# Redesigning an antibody Fv against a VapC family toxin

The target was a type II toxin-antitoxin system VapC family toxin from Fibrobacter sp.

Target sequence: MATESSQKLKVYAETTFFSYLTGRLTTDRLVTYRQMLTRSWWTNVAPLCEVFVSQHVIAEAKDGDSEQADKRLSSIAGVSELDGFKPEVIELARKLIDGFAVPKTEGADALHIATAAYYGMDVLLTWNCKHMANPFTLPKTKKILEAAGFACPNVTTPERFMEDQENE

Starting Fv, numbered sequentially along each chain: VH: QVQLVQSGAEVKKPGASVKVSCKASGYTFTNYAMNWVRQAPGQGLEWMGNILISLNKTNYNEKFKNRVTMTRDTSTSTVYMELSSLRSEDTAVYYCAREASYSFDYWGQGTLVTVSS VL: DIVMTQSPDSLAVSLGERATINCKSSQSLLDDDDDYIYLTWYQQKPGQPPKLLIYWASRRYSGVPDRFSGSGSGTDFTLTISSLQAEDVAVYYCQNQYAYPLTFGGGTKVEIK

Modelled complex:
């Protein structure tokens, strides 16, 4: 009957995902809604995927309040880690900045995109709509990555990911 | 197919409490919030509060905060709304509504609660 | 609380003509971080629960006919029915989805002239 094991989607989850996953609950409507969706993704979708991080995610997760940093790092424990310091990844991130797909002040965002693309991730999962899941810059991102020989991952939010999954 | 099925109509006296249930099916219950909206006869819609299912976090309209309790049972995919210290002006149709993409995309059939002396 | 004010309270429109419903919020419903406008429109026919029409101010919900469109930004919003059909007779509500409490407008009843 069934003859082929299905390949799981490869998902690179960057730091904003873990921030919403472990952050203190607030009374802010938009923040708590994202917290709900992020927890739902982690519980219900992550087991169906191969989830990855990089040193860049871990470095950002250490920042800020030490209690919250510990929570973020605990949630990352056991997640597969990609080598984001490969020279090819660093150079690809530089191309994204030089091509104005990512502002020069946002080097970490460029590193996330470059890491996901270099390692052939299907999805870059983020809540950063300003610099990553941004419809005005994604065409440039796609163009630069393809010119360098890499497919552009689906840069999306947990909300959009789950909405697409529910509609299939 | 998404479906929200509410408990039946209730007649109550002033000062009593009512507990309305809303059973969800056809979707992943814990991925969404459930809202309660009421509508008095001939009147508009009034948001009462919600529960963010996966967080078990409630947010109440301050108008009802001391009288309303919203709970969920993930084993039966059911949300409950309890309104206490009922008054005649609480006579209304009570709706549960699923929240997706910051909108209420599926609604229960409504539960009429009549409060009369 | 964000106050949602609809106008007119009721309106009568001939079949095939344009119906325009206005909604004002007491605060901006635009989020600067994601650029979404957190305004939602519903249709309610007698004896029925409301139905979702438009979310994020202008995005049509699945299955909603093309004659329904939403527009506006900031605090001023419009629901337009480009060519009114008999089945469009209903009460229409706007709703704030930006901040708690998730308040509704007072409703606009649309009738056939």
């Amino acid at each position: 009957m069934a003859t082929e094991s299905s390949q799981k989607l490869k998902v690179y989850a960057e730091t904003t995902f873990f921030s919403y996953l472990t952050g203190r609950l607030t009374t802010d409507r938009l923040v708590t809604y994202r917290q709900m969706l992020t927890r739902s993704w982690w519980t219900n979708v992550a087991p169906l995927c191969e989830v990855f991080v990089s040193q860049h995610v871990i470095a950002e997760a250490k920042d800020g309040d030490s209690e919250q940093a510990d929570k973020r790092l605990s949630s990352i424990a056991g997640v597969s880690e990609l080598d984001g310091f490969k020279p090819e990844v660093i150079e690809l991130a530089r191309k994204l900045i030089d091509g104005f797909a990512v502002p020069k002040t946002e080097g970490a965002d460029a590193l996330h995109i470059a890491t996901a693309a270099y390692y052939g991730m299907d999805v870059l999962l983020t809540w950063n709509c300003k610099h990553m899941a941004n419809p005005f810059t994604l065409p440039k991102t796609k163009k630069i990555l393809e010119a360098a020989g890499f497919a552009c991952p689906n840069v999306t939010t947990p909300e959009r990911f789950m909405e697409d999954q529910e509609n299939e | 197919q998404v479906q929200l099925v509410q408990s039946g109509a209730e007649v109550k006296k002033p000062g009593a409490s009512v507990k309305v249930s809303c059973k969800a099916s056809g979707y992943t219950f814990t991925n969404y919030a459930m809202n309660w909206v009421r509508q008095a006869p001939g009147q508009g819609l009034e948001w009462m509060g919600n529960i963010l299912i996966s967080l078990n976090k409630t947010n109440y309209n301050e108008k009802f905060k001391n009288r309303v309790t919203m709970t969920r049972d993930t084993s039966t995919s059911t949300v409950y709304m309890e309104l206490s210290s009922l008054r005649s002006e609480d006579t209304a149709v009570y709706y549960c509504a699923r929240e997706a993409s910051y909108s209420f995309d599926y609604w229960g059939q409504g539960t009429l609660v009549t409060v009369s002396s | 609380d964000i106050v949602m004010t609809q106008s007119p309270d009721s309106l009568a429109v001939s079949l095939g003509e344009r119906a325009t419903i206005n909604c004002k919020s007491s605060q901006s419903l635009l989020d600067d971080d994601d650029d979404y406008i957190y305004l939602t429109w519903y249709q309610q026919k007698p004896g029925q629960p409301p139905k979702l029409l438009i979310y994020w101010a202008s995005r049509r919900y699945s299955g909603v006919p093309d004659r329904f469109s939403g527009s506006g930004s900031g605090t001023d919003f419009t629901l337009t029915i480009s060519s009114l059909q008999a089945e469009d007779v209903a009460v229409y509500y706007c709703q704030n989805q930006y901040a708690y409490p998730l308040t509704f407008g007072g409703g606009t009843k649309v009738e056939i002239k």

All structures and outcomes here were computed, and none was measured experimentally.

## 1. Heavy-chain L52→F + L55→F + light-chain Y38→K

Heavy-chain L52→F + L55→F + light-chain Y38→K was predicted to favor binding, and this candidate became the running best. Heavy-chain F52 kept target M36 but traded T32 for Y33, while F55 retained only R39 of leucine's four partners. Light-chain K38 still lay against target L30, now near the like-charged R34. Elsewhere, heavy-chain T28 gained hydrogen bonds to target E166. These mixed changes did not reveal which mutation helped.

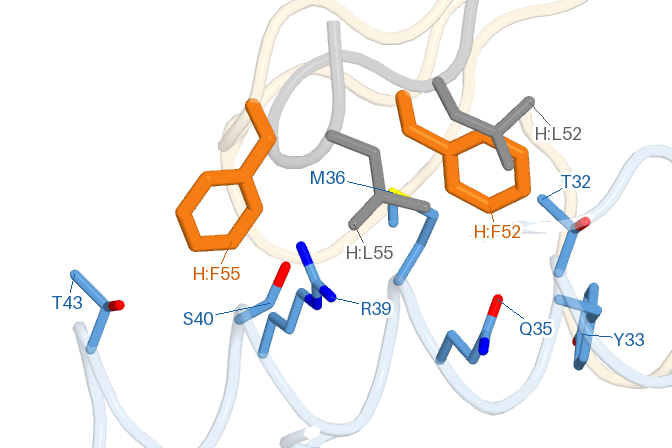
Heavy-chain L52→F + L55→F near target Y33, M36 and R39, with old side chains gray, new ones orange and target residues blue. These views use one predicted model apiece and draw its polar contacts as dashes; the text follows the consensus of the predictions, so the two can differ.

## 2. Heavy-chain E99→V + light-chain Y98→L

Relative to the running best, heavy-chain E99→V + light-chain Y98→L sharply lowered predicted affinity. Heavy-chain V99 still touched target Y33 but could not replace glutamate's salt bridge to R29. Light-chain L98 preserved the contact with target L30. Leaving the arginine without its charged partner was the likeliest cause, although neither mutation was tried alone.

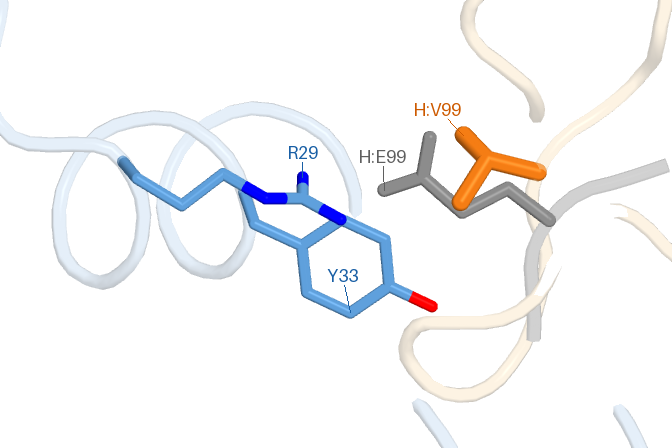
Heavy-chain E99→V beside target R29 and Y33.

## 3. Heavy-chain Y102→M + light-chain D35→Y + Y36→W

For heavy-chain Y102→M + light-chain D35→Y + Y36→W, the model expected binding to fall. Heavy-chain M102 kept tyrosine's contacts with target R29, L30 and Y33. Light-chain Y35 exchanged a glancing contact with target K130 for packing against F136, and W36 found no stable partner. Heavy-chain T28 and T30 lost hydrogen bonds to the target. A flexible methionine may have filled the site less well than a ring, but the cause remained unclear.

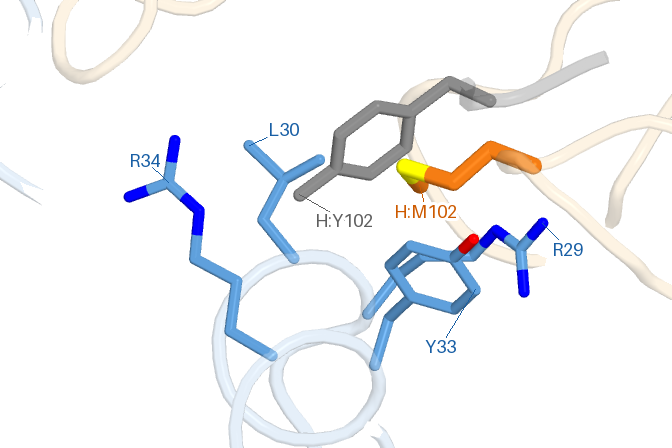
Heavy-chain Y102→M among target R29, L30, Y33 and R34.

## 4. Light-chain D32→K

Against the running best, the light-chain D32→K candidate roughly tied on predicted affinity and was not kept. Both residues hydrogen-bonded to target K130 through their own backbone. That bond does not depend on the side chain, which probably explained why even a charge reversal was tolerated.

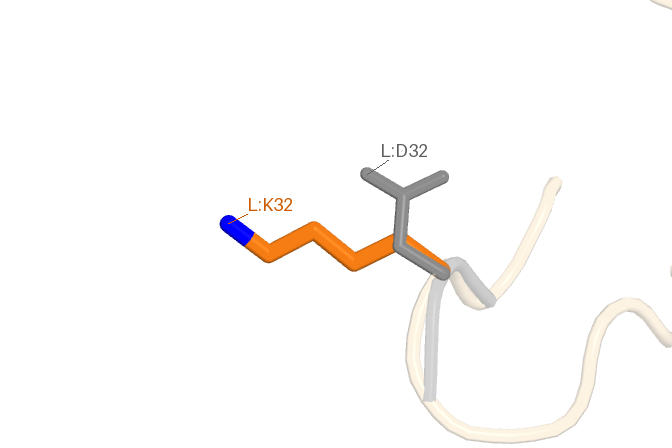
Light-chain D32→K, with no target residue near enough to be drawn.

## 5. Heavy-chain N31→Q + F55→I

Heavy-chain N31→Q + F55→I disfavored binding in the model. Heavy-chain N31 had rested against target M162, whereas the longer glutamine only grazed it and its neighbors. I55 added target L25 and M36 to the R39 contact, but heavy-chain Y32 lost its packing with target E166. Loosening around CDR-H1 may have outweighed the new hydrophobic contacts.

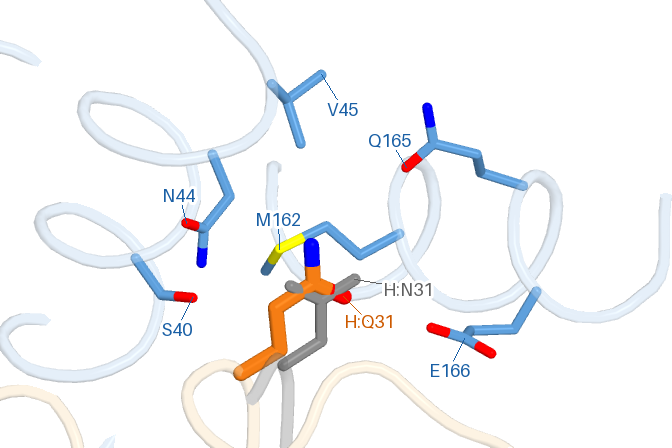
Heavy-chain N31→Q near target S40, N44, M162 and E166.

## 6. Heavy-chain Y32→H + Y102→F + light-chain D34→I

With heavy-chain Y32→H + Y102→F + light-chain D34→I, predicted affinity dropped below that of the running best. Heavy-chain H32 replaced packing on target E166 with a hydrogen bond, and F102 retained all of tyrosine's contacts. Light-chain I34 stayed against target C129 but gave up the salt bridge to R34. That loss was a plausible cost, as were lost hydrogen bonds from heavy-chain T28 and S101 to target E166 and E163.

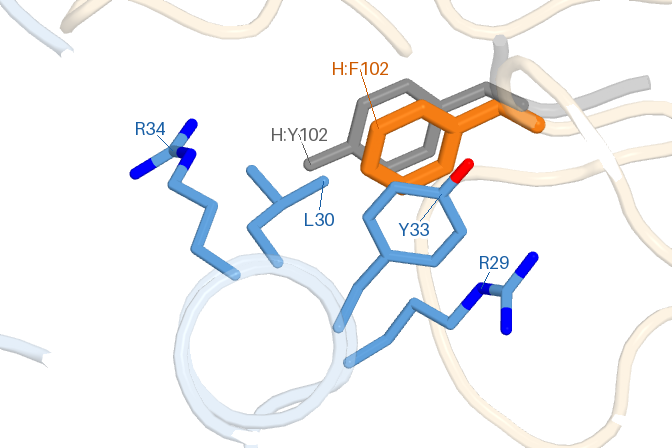
Heavy-chain Y102→F among target R29, L30, Y33 and R34.

## 7. Heavy-chain F52→I

For heavy-chain F52→I, binding was expected to weaken. Isoleucine held target M36 but touched T32 instead of Y33, and the binder's pose shifted. Heavy-chain F55 gained contacts, while T28 and T30 lost hydrogen bonds to target E166 and N44. Branching next to the backbone may have suited this CDR-H2 position poorly.

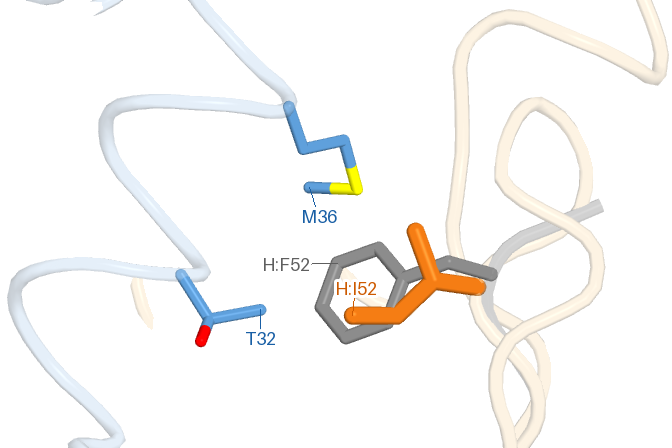
Heavy-chain F52→I near target T32 and M36, with the old binder superimposed on the new pose.

## 8. Heavy-chain T28→I + S101→T + light-chain Y36→L

The heavy-chain T28→I + S101→T + light-chain Y36→L candidate lost to the running best on predicted affinity. Heavy-chain I28 gave up both hydrogen bonds to target E166. T101 kept its backbone bond to target Y33 but lost the bonds to E159 and E163, merely resting against the latter. Light-chain L36 lost a faint contact with target P135. Removing polar partners from this acidic patch probably hurt, though no mutation was isolated.

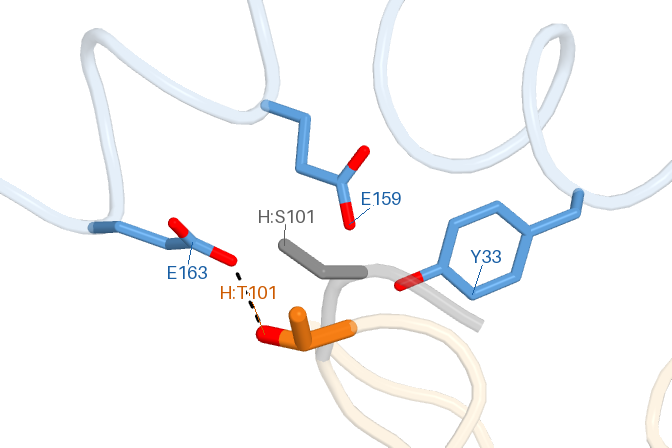
Heavy-chain S101→T beside target Y33, E159 and E163.

## 9. Heavy-chain Y32→W

Heavy-chain Y32→W favored binding in the prediction and was carried into the new running best. Tyrosine had packed only against target E166. Tryptophan spread across target L37, E159, M162, E163 and E166, and also hydrogen-bonded to E166, while heavy-chain R98 gained a salt bridge to that glutamate. The indole likely suited the site by combining a broad nonpolar face with an NH donor.

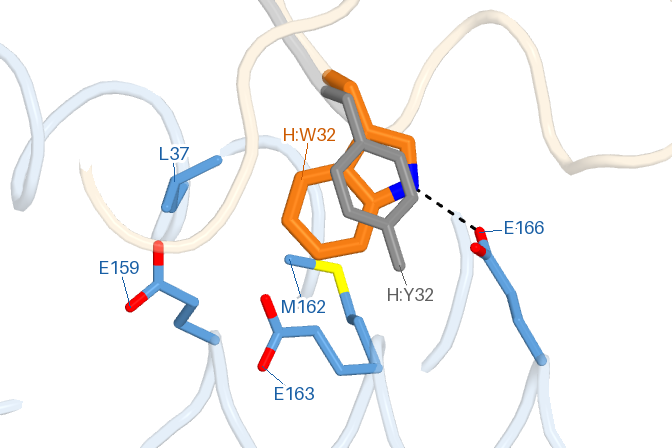
Heavy-chain Y32→W against target L37, E159, M162, E163 and E166.

## 10. Heavy-chain F55→L + light-chain Y36→F + K38→Y

Relative to the running best, heavy-chain F55→L + light-chain Y36→F + K38→Y lowered computed affinity. Heavy-chain L55 added target L25 to M36 and R39, while light-chain position 36 remained marginal. Light-chain Y38 kept target L30 and hydrogen-bonded to R34, but light-chain D31 and D33 lost their salt bridges to that arginine. Trading those bridges for a hydrogen bond may have been the cost.

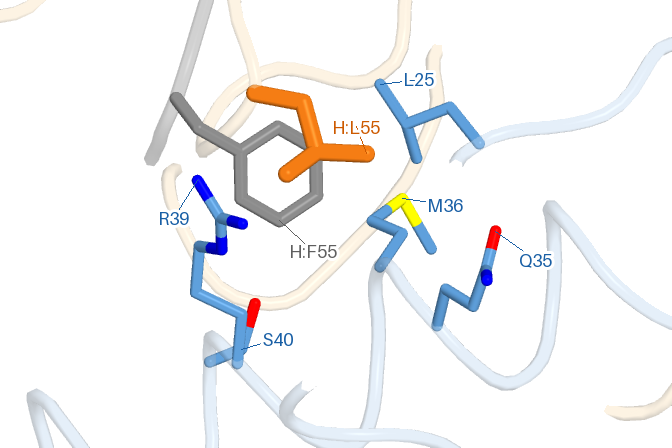
Heavy-chain F55→L near target L25, Q35, M36 and R39.

## 11. Heavy-chain N31→L

For heavy-chain N31→L, the model expected binding to hold about level, and the running best stood. Leucine kept the backbone bond to target S40 and the contact with M162. It replaced asparagine's hydrogen bond to target N44 with packing against S40 and N44, apparently an even exchange.

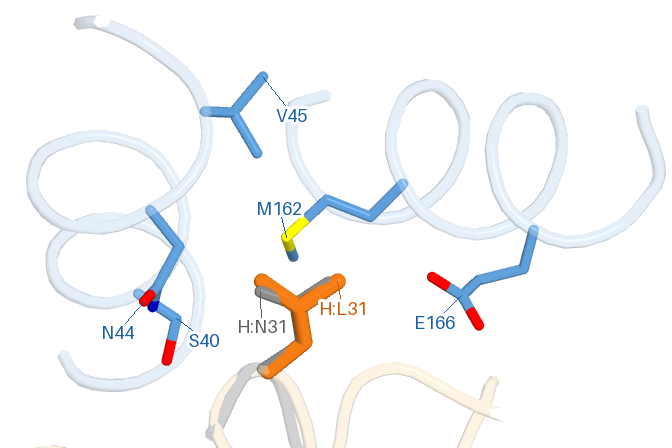
Heavy-chain N31→L beside target S40, N44 and M162.

## 12. Heavy-chain F52→L

Against the running best, heavy-chain F52→L came out about even on predicted affinity and was not adopted. Leucine kept target M36 and let go of Y33, while heavy-chain A33 regained contact with target M36. Covering that methionine evidently did not require an aromatic ring.

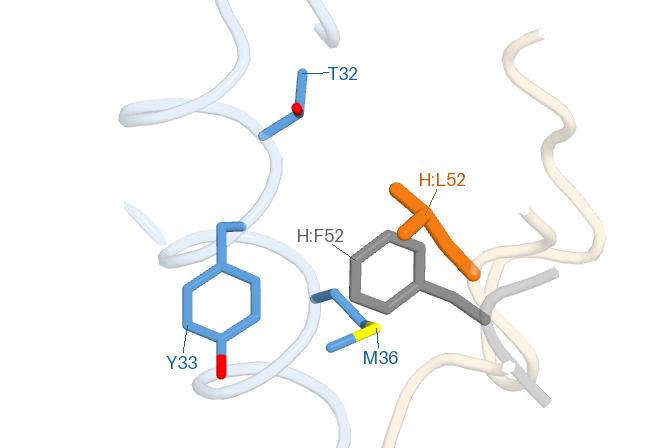
Heavy-chain F52→L near target T32, Y33 and M36.

## 13. Heavy-chain F52→L + F55→L

Heavy-chain F52→L + F55→L was predicted to favor binding, giving a new running best with both original leucines restored. Heavy-chain L52 contacted target T32 and M36, and L55 extended phenylalanine's M36 and R39 contacts to L25 and Q35. Between them, heavy-chain S54 gained hydrogen bonds to target S40 and the M36 backbone. Since F52→L alone had been neutral, the gain appeared to need L55, at least alongside L52. The smaller pair probably let the loop settle against the helix.

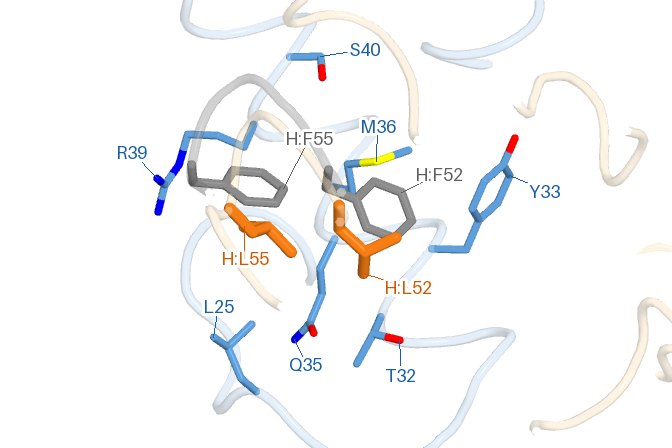
Heavy-chain F52→L + F55→L along target L25, T32, Q35, M36 and R39.

## 14. Heavy-chain L52→T + S101→G

Heavy-chain L52→T + S101→G left predicted affinity far below that of the running best. Heavy-chain T52, smaller, polar and branched like isoleucine, kept target M36 but lost T32. G101 preserved backbone bonds to target Y33 and E159, but had no hydroxyl for E163 and may have made CDR-H3 more flexible. Either mutation could have driven the large loss.

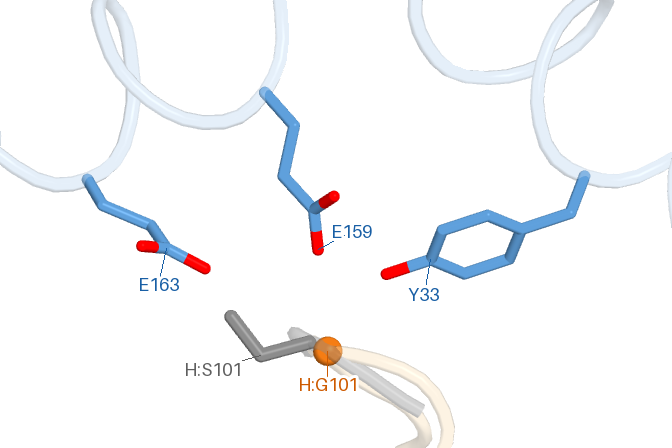
Heavy-chain S101→G beside target Y33, E159 and E163.

## 15. Heavy-chain N31→H + S54→Q

For heavy-chain N31→H + S54→Q, the model expected binding to decline. Heavy-chain H31 still bonded to target S40 and touched M162, but lost the hydrogen bond to N44. Q54 bonded to target T43 and N44 in place of S40 and the M36 backbone, and heavy-chain L55 lost contact with target Q35. The longer side chain may have disturbed the close fit of CDR-H2, though the two effects were not separated.

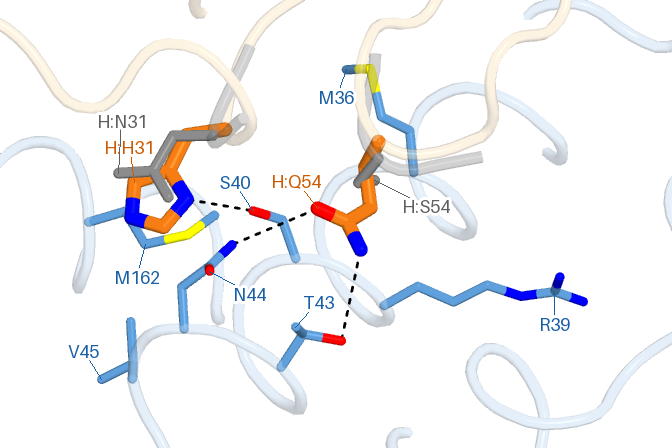
Heavy-chain N31→H + S54→Q near target M36, S40, T43 and N44.

## The final design and what the target wants

Candidate 13 was the best overall, with a confidently modelled interface and predicted binding far better than the start. It differed from the start only by heavy-chain Y32→W + light-chain Y38→K.

Final sequence: VH: QVQLVQSGAEVKKPGASVKVSCKASGYTFTNWAMNWVRQAPGQGLEWMGNILISLNKTNYNEKFKNRVTMTRDTSTSTVYMELSSLRSEDTAVYYCAREASYSFDYWGQGTLVTVSS VL: DIVMTQSPDSLAVSLGERATINCKSSQSLLDDDDDYIKLTWYQQKPGQPPKLLIYWASRRYSGVPDRFSGSGSGTDFTLTISSLQAEDVAVYYCQNQYAYPLTFGGGTKVEIK

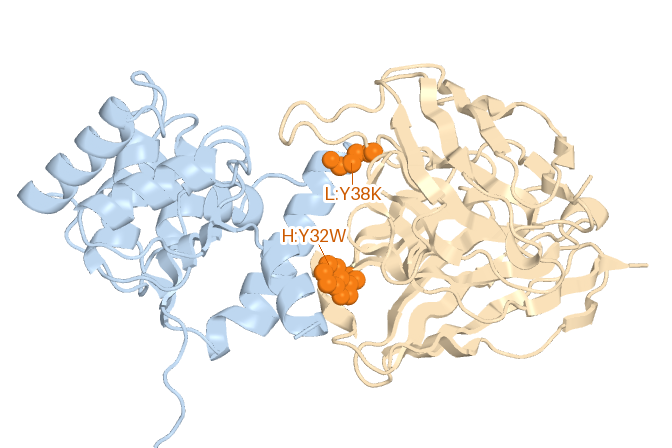
The final complex, with the target pale blue, the binder pale orange and the side chains changed from the start shown as orange spheres.

The predictions favored a large aromatic with a hydrogen-bond donor at heavy-chain 32, where tryptophan covered target L37 and M162 and bonded to E166. Around target M36, they favored leucines at heavy-chain 52 and 55, with a small serine at 54. Heavy-chain Y102 and light-chain Y98 supplied packing against target L30.

The favored designs also paired the target's charges: heavy-chain E99 with target R29, heavy-chain R98 with target E166, and the light-chain CDR-L1 aspartates with target R34 and K130. Heavy-chain S101 offered a hydroxyl to target E163. Lysine appeared preferable at light-chain 38, although it was never changed alone. Light-chain 32 tolerated lysine, and heavy-chain 31 tolerated leucine.

The predictions argued against isoleucine at heavy-chain 52 and, on evidence from combined mutations, against threonine there, replacing heavy-chain E99 or S101, or stripping acidic partners from target R34. Extra hydrophobic contacts were generally a poor bargain when they came at the expense of these polar links.